# Editing a minibinder against the copper chaperone PCu(A)C

The target was the copper chaperone PCu(A)C from Paracoccaceae.

Target sequence: MKQRSLISAAAAMVVLGAAATQAQEASAPGLEISGGFFRAAPMAGGNGAGFVTIHSTGPADVLLAFSTPACERPELHTHLNEDGIMKMRQVPSIEVPAGGNAVLQPGGLHLMCIGLTAKLAMGDLVPVTLEFQNAGKVEVNLPVKGPGAMN

Starting binder sequence: MEKEILKILKDWKKKHPKRYKNAKKALKEFGEEEFYNADPDGDYFGEFEFTKEEQKKAVKIFRKMIDEE

Modelled complex:
């Protein structure tokens, strides 16, 4: 049973060692998480917007929620543009197509934080837990980028 | 339209002073362009159903409102 300790050490090393270098990527069986960030935000108690791309290498899955110590009320949101009117709407979940992508990007689907616990400054890392229906919990560190960042 | 937007923002200040303070700090710290680019994703004026043109005008009205405080 030599492989069990290797998996535990790898997970611990990702938490301990990757905090300085591995800011945007994570994986779980069948999922690849990339391209993620939060925008800078000027104060605690305000809102935050986060973005990420989720790729399934196999079966479909569903993003149900996210959590982070940086946020009091994490929600999944979409932005709709209907006849020139910009609308924001909470959604209960985000589908990840089989062999495809769920893209959370500015002007579309996003991680919405209502009630940041602290200011988000450029260069900070936001630890995020993504909760999937099938894959379970996947942890990723998202860098904080500029206040109007688009990617 | 300017009078209506100003009334919305004044009412918002009264009803949601923490959101108002956050938006004020963001506009002062980041400037109008960065504020405008972030806003459609619900960072500041996201609870209002503004058209693109109304939002652009709202940012300018908000700047003026803050300057007159």
């Amino acid at each position: 049973m030599k492989q069990r300790s290797l998996i535990s050490a790898a997970a611990a090393m990702v938490v301990l060692g990757a905090a300085a270098t591995q800011a945007q990527e994570a994986s779980a069986p069948g999922l690849e998480i990339s391209g993620g960030f939060f925008r800078a935000a000027p104060m605690a108690g305000g809102n935050g917007a986060g973005f990420v791309t989720i790729h399934s290498t196999g079966p479909a899955d569903v993003l149900l929620a996210f959590s982070t110590p940086a946020c009091e009320r994490p929600e999944l949101h979409t932005h709709l543009n209907e006849d020139g009117i910009m609308k924001m709407r909470q959604v209960p979940s985000i589908e990840v197509p089989a062999g495809g992508n769920a893209v959370l990007q500015p002007g579309g689907l996003h991680l919405m934080c209502i009630g940041l616990t602290a200011k988000l400054a450029m260069g900070d890392l936001v630890p995020v837990t993504l909760e999937f229906q099938n894959a379970g919990k996947v942890e990723v560190n998202l860098p904080v980028k500029g206040p109007g960042a688009m990617n | 339209m300017e009078k209506e937007i100003l009334k919305i923002l004044k009412d918002w200040k009264k009803k949601h002073p923490k959101r108002y303070k956050n938006a004020k700090k963001a506009l002062k710290e980041f400037g109008e362009e960065e504020f405008y680019n972030a806003d459609p994703d619900g960072d500041y004026f996201g609870e209002f159903e503004f058209t693109k043109e109304e939002q652009k005008k709202a940012v300018k009205i908000f700047r003026k409102m803050i300057d007159e405080e």

All structures and binding effects described here were computed, not measured.

## Binder helices 2 and 3 and the adjoining loop

In round 1, the model estimated that K21Y, N22S and E34K together diminished binding relative to the starting design, the first incumbent. Binder K21 and N22 had rested against target M43, N22 also against G46, while binder E34 had touched target P147 and hydrogen-bonded to the backbone of G148. The variant could not be placed reliably, and no single edit could be blamed.

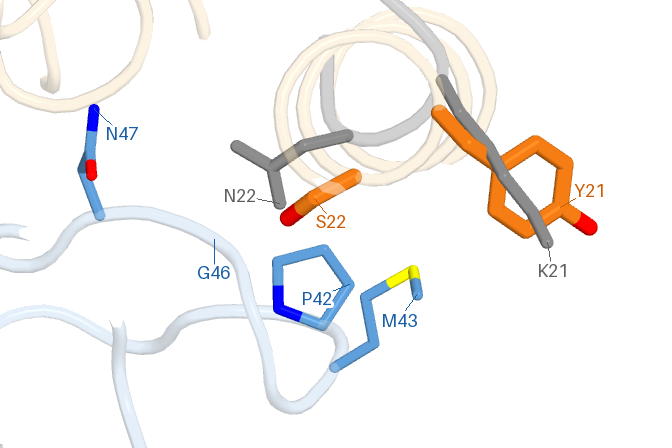
N22S and K21Y near target P42, M43, G46 and N47, with old side chains in gray, new ones in orange and target residues in blue. Here and below, any dashes link polar atoms that lie close in one sampled model; the text goes by what most predictions agree on, which may be fewer bonds.

Round 2 set G42M against the incumbent, and the predicted advantage went to the incumbent by a wide margin. Binder G42, in helix 3, had made a backbone hydrogen bond to target N47. With methionine there, this sequence gave no dependable complex, leaving the cause unclear.

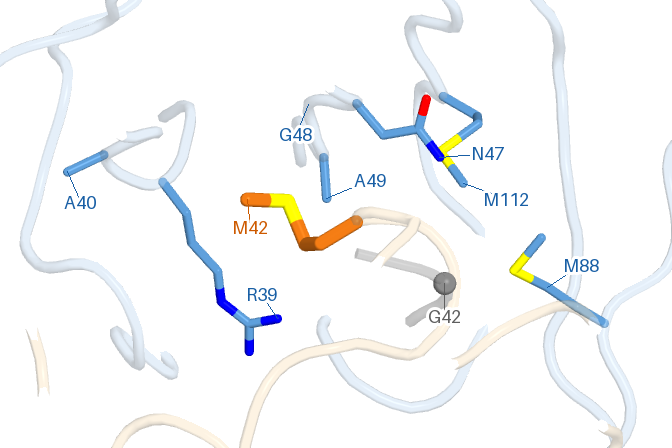
G42M laid onto the incumbent's pose, near target R39, N47, G48 and A49.

In round 3, the E34T variant showed poorer predicted binding. Its placement was uncertain, but the short, branched threonine probably could not reproduce the reach of glutamate from helix 3 to target P147 and the G148 backbone.

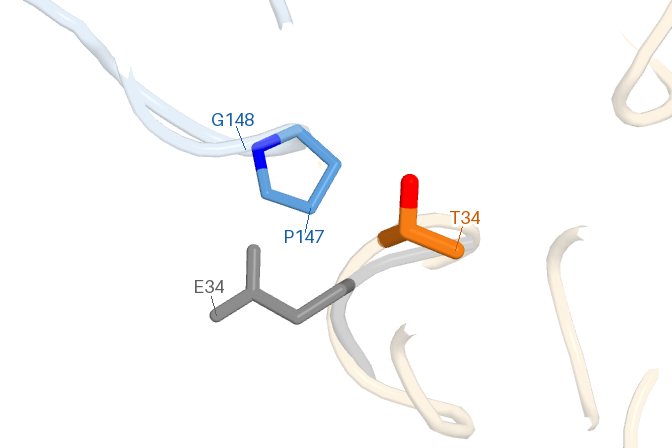
E34T beside target P147 and G148.

Round 4 assessed E49R against the target and returned a large loss in predicted affinity, with no trustworthy pose. Binder E49, in the loop after helix 3, had lain against target K87. Reversing its charge plausibly brought two positive side chains together.

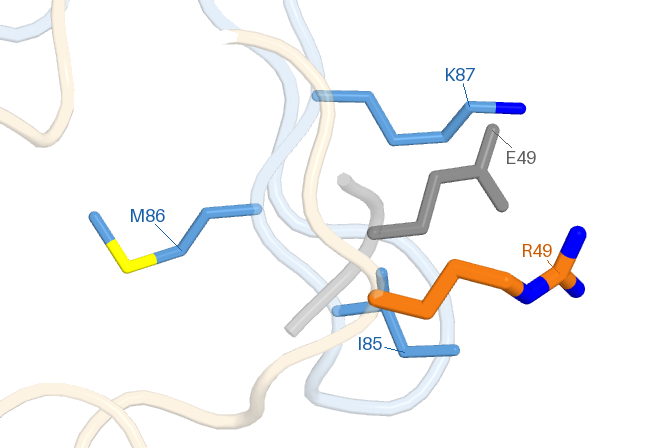
E49R beside target I85, M86 and K87.

The A38Y variant of round 5 was expected to bind far less tightly than the incumbent. Binder A38, in helix 3, had sat against target R39 and hydrogen-bonded to it through the backbone. No convincing complex emerged, perhaps because this close approach left no room for an aromatic ring.

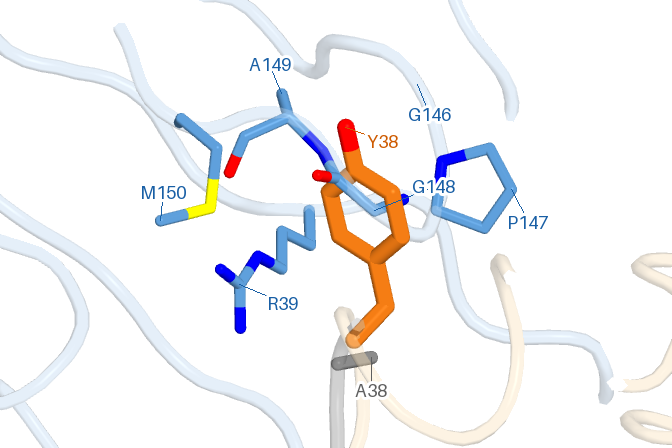
A38Y laid onto the incumbent's pose, near target R39, P147, G148 and A149.

In round 6, D43Y appeared to leave predicted affinity lower. Binder loop residue D43 had formed a salt bridge with target R39. The variant's position was unresolved, but a neutral tyrosine could not have supplied that charge pairing.

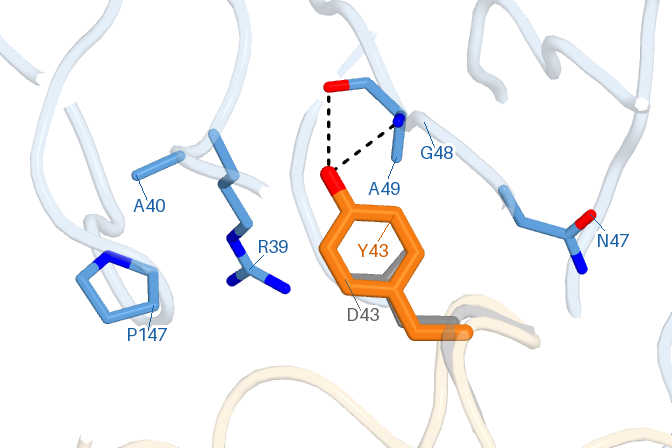
D43Y near target R39, A40 and N47.

For round 7, the model estimated that F30M sharply diminished binding. Binder F30, in helix 2, had covered a nonpolar patch made of target A40, A41, P42 and P147. The methionine variant found no reliable fit, suggesting that a flexible chain was a poor substitute for the flat ring.

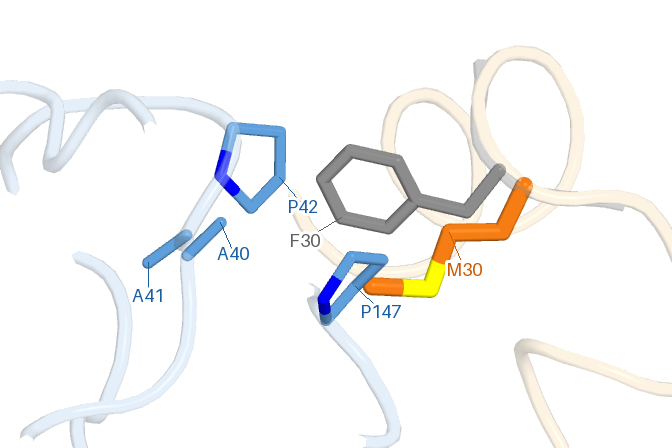
F30M laid onto the incumbent's pose, facing target A40, A41, P42 and P147.

Round 8 compared the combination of A38G, G42K and Y44F with the incumbent, which held a large predicted advantage. Binder A38 and G42 had made backbone hydrogen bonds to target R39 and N47, respectively, whereas loop residue Y44 had only grazed target A40 and P42. Glycine may have loosened helix 3, and lysine may have been repelled by target R39, but the uncertain pose and simultaneous edits left both ideas untested.

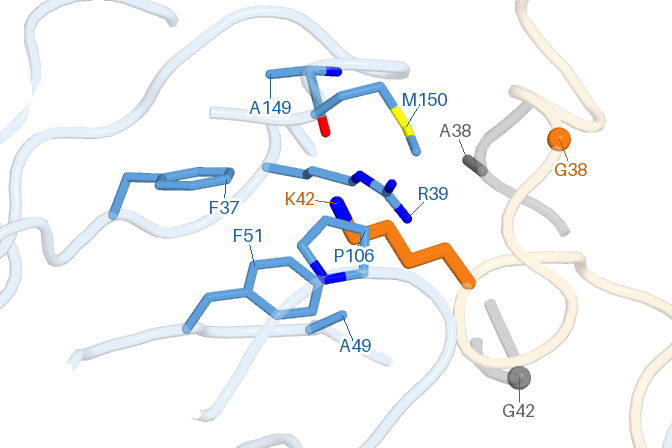
G42K and A38G laid onto the incumbent's pose, near target R39, A49 and F51.

## Binder helix 3 and the target's nonpolar patch

In round 9, the D39A variant showed better predicted binding and became the incumbent. Neither side chain at this helix 3 position made a lasting contact with the target. Elsewhere, binder K18 reached target G45 and binder E34 settled against target G148, while binder A38 lost its backbone hydrogen bond to target R39. The effect was probably indirect: alanine favors helices, and it removed a negative charge close to binder D41 and D43.

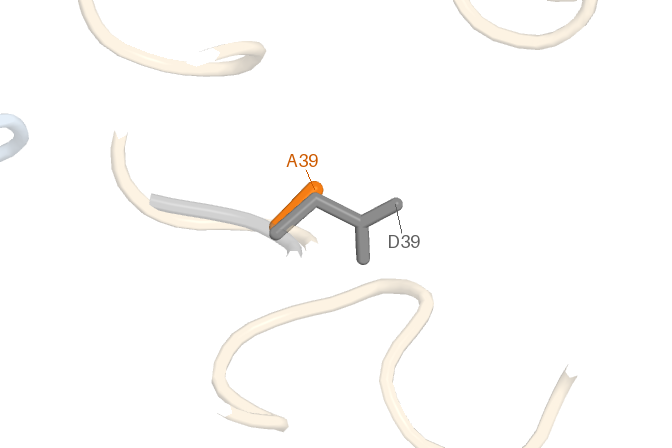
D39A, with no target residue close enough to be drawn.

Round 10 assessed K25E, L27I and G42Q together and found essentially no change in predicted affinity, so none was retained. In binder helix 2, E25 kept the lysine's contacts with target P42 and M43, and position 27 still had no steady partner. Binder Q42 kept the backbone bond to target N47, added hydrogen bonds to the backbones of N47 and A49, and leaned on A49. Other contacts shifted, with gains at target K119, M88 and I85 and losses at G45 and G148, and these effects may have cancelled.

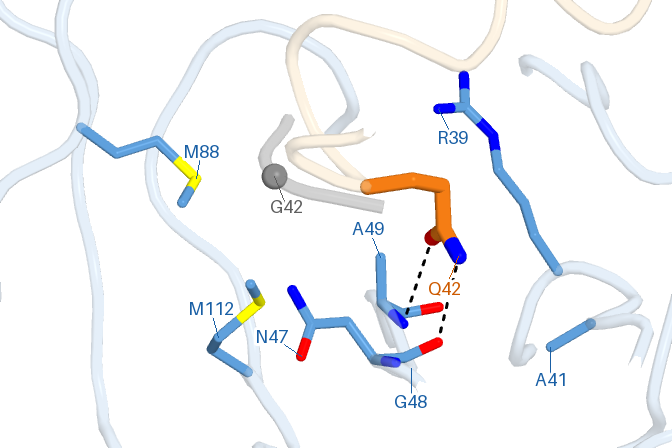
G42Q near target R39, N47, G48 and A49.

The F30W variant of round 11 was expected to bind far less tightly than the incumbent, and it could not be positioned with confidence. Tryptophan preserved aromatic character, but its larger ring probably matched the patch around target P42 and P147 less well than phenylalanine.

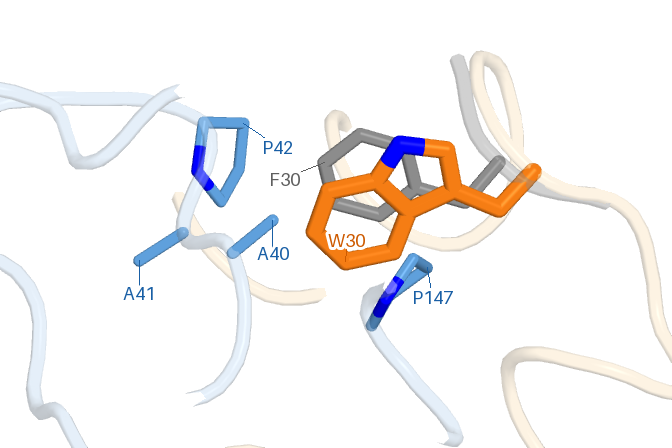
F30W facing target A40, A41, P42 and P147.

In round 12, G42M seemed to leave predicted affinity higher, and it was carried forward. Binder M42 retained the backbone bond to target N47 and filled space against R39, A41, G48 and A49, a plausible fit for a flexible, nonpolar chain. Binder E29 regained a salt bridge with target K119 and binder D43 met target M88, although some contacts with target G45 and G148 lapsed. The same edit had fared very poorly in round 2, when the only difference was aspartate at binder position 39. Its benefit therefore appeared to depend on D39A, for reasons the contacts did not reveal.

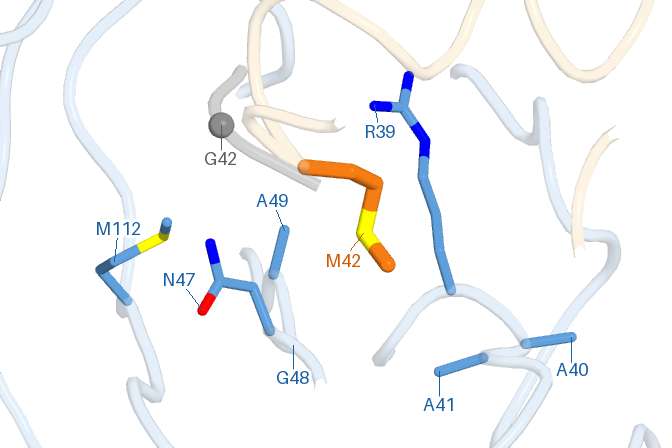
G42M among target R39, A41, N47, G48 and A49.

## The target loop from A40 to G46

In round 13, the model estimated that K25H, A26L and E34S together greatly diminished binding. Binder K25 had contacted target P42 and M43, and binder A26 had sat against P42. Leucine may have crowded that proline, and serine may have fallen short of the target G148 backbone. With no dependable pose, these contributions could not be separated.

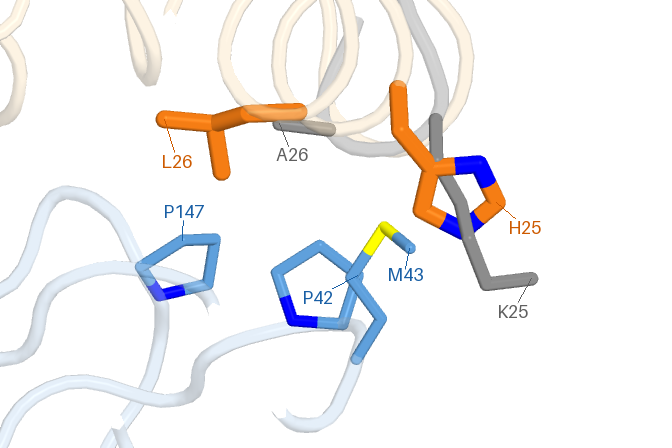
K25H and A26L near target P42, M43 and P147.

Round 14 set K18F against the incumbent, and the predicted advantage went to the variant, which replaced it. Binder K18, in helix 2, had no persistent contact in the preceding design, whereas F18 lay across target M43, G45 and G46. Glycines leave the backbone exposed, so the ring could probably bury a flat surface there along with part of the methionine.

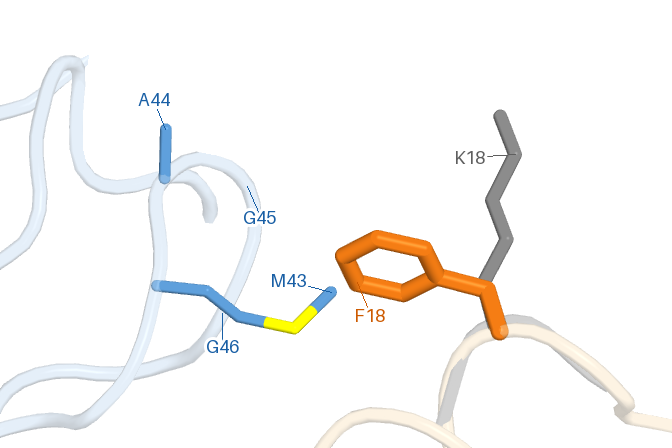
K18F beside target M43, A44, G45 and G46.

In round 15, the F30L variant showed much poorer predicted binding and no well-defined complex. Leucine was nonpolar but smaller and branched, so hydrophobicity alone seemed insufficient for the patch between target A40 and P147.

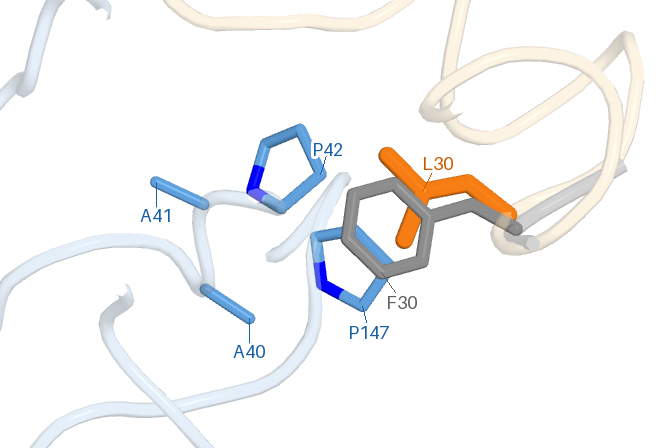
F30L laid onto the incumbent's pose, facing target A40, A41, P42 and P147.

Round 16 assessed K21E, N22E and F30W together and returned a loss in predicted affinity. Binder E21 only brushed target M43, while binder E22 stayed against M43, reached G46 and hydrogen-bonded to the N47 backbone. Binder W30 touched the same target residues as phenylalanine had. Tryptophan could thus be accommodated in this background, though touching the same residues did not guarantee an equally good fit. The loss could not be assigned to any one edit.

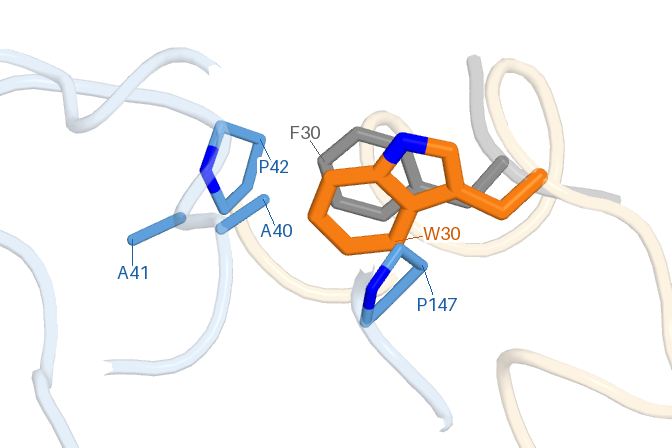
F30W against target A40, A41, P42 and P147.

## The target strands bearing R39 and M86

The D41L variant of round 17 was expected to bind far less tightly than the incumbent. Binder D41, in helix 3, had formed a salt bridge with target R39 and hydrogen bonds to H79 and the G107 backbone, while touching F51 and P106. Leucine contacted target F51, H79, P106 and H110 but made none of those polar bonds. A new hydrogen bond from binder D43 to target N47 did not appear to compensate, suggesting that the site needed the carboxylate.

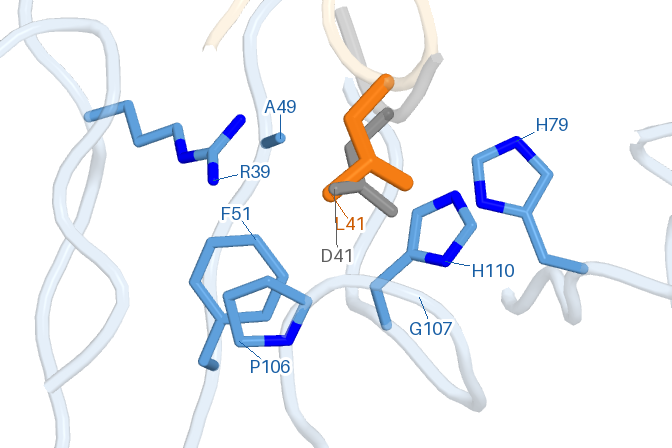
D41L among target R39, F51, H79, P106, G107 and H110.

In round 18, N37K, A38S and Q55L together appeared to leave predicted affinity higher, and all were kept. In binder helix 3, N37 had only skimmed target R39 and G148, whereas K37 rested on G148, and S38 stayed against R39 as alanine had. In helix 4, Q55 had lacked a steady contact in the incumbent, while L55 met target M86, a natural nonpolar pairing. Binder P40 regained contact with M86, binder F50 recovered its backbone hydrogen bond to that residue, and binder T51 reached target G84. Closer seating along this strand may have explained the gain, but no edit was tested alone.

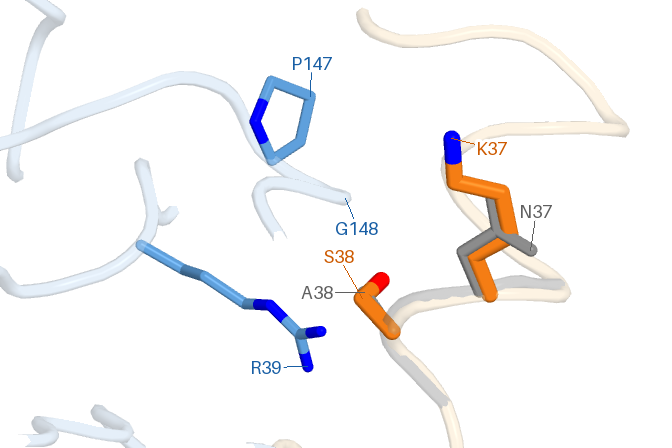
A38S and N37K near target R39, P147 and G148.

## The complete interface

The round 18 variant was the best design overall, carrying K18F, N37K, A38S, D39A, G42M and Q55L. It was predicted to bind far better than the starting design, and its interface was modelled with confidence.

Final binder sequence: MEKEILKILKDWKKKHPFRYKNAKKALKEFGEEEFYKSAPDMDYFGEFEFTKEELKKAVKIFRKMIDEE

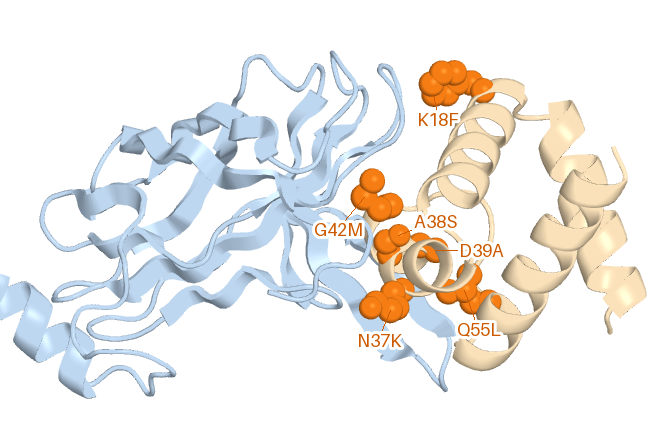
The final complex, with the target in pale blue, the binder in pale orange and the side chains that differ from the start as orange spheres.

The predictions favored two anchors on the binder: phenylalanine at 30, over target A40, A41, P42 and P147, and aspartate at 41, bonded to target R39, H79 and G107. They also favored an aromatic ring at binder position 18 against target M43, G45 and G46, and methionine at 42 near target A49, provided that binder position 39 was alanine. Glutamate was preferred at binder position 34, by the target G148 backbone, and at 49, opposite target K87. Aspartate was preferred to tyrosine at 43. Binder position 38 suited alanine or serine, while lysine at 37 and leucine at 55 were supported only as part of a combination.

The edits to avoid, according to the predictions, were methionine, leucine or tryptophan at binder position 30, a nonpolar replacement for binder D41, a bulky ring at 38, a short side chain at 34, and a positive charge facing target K87.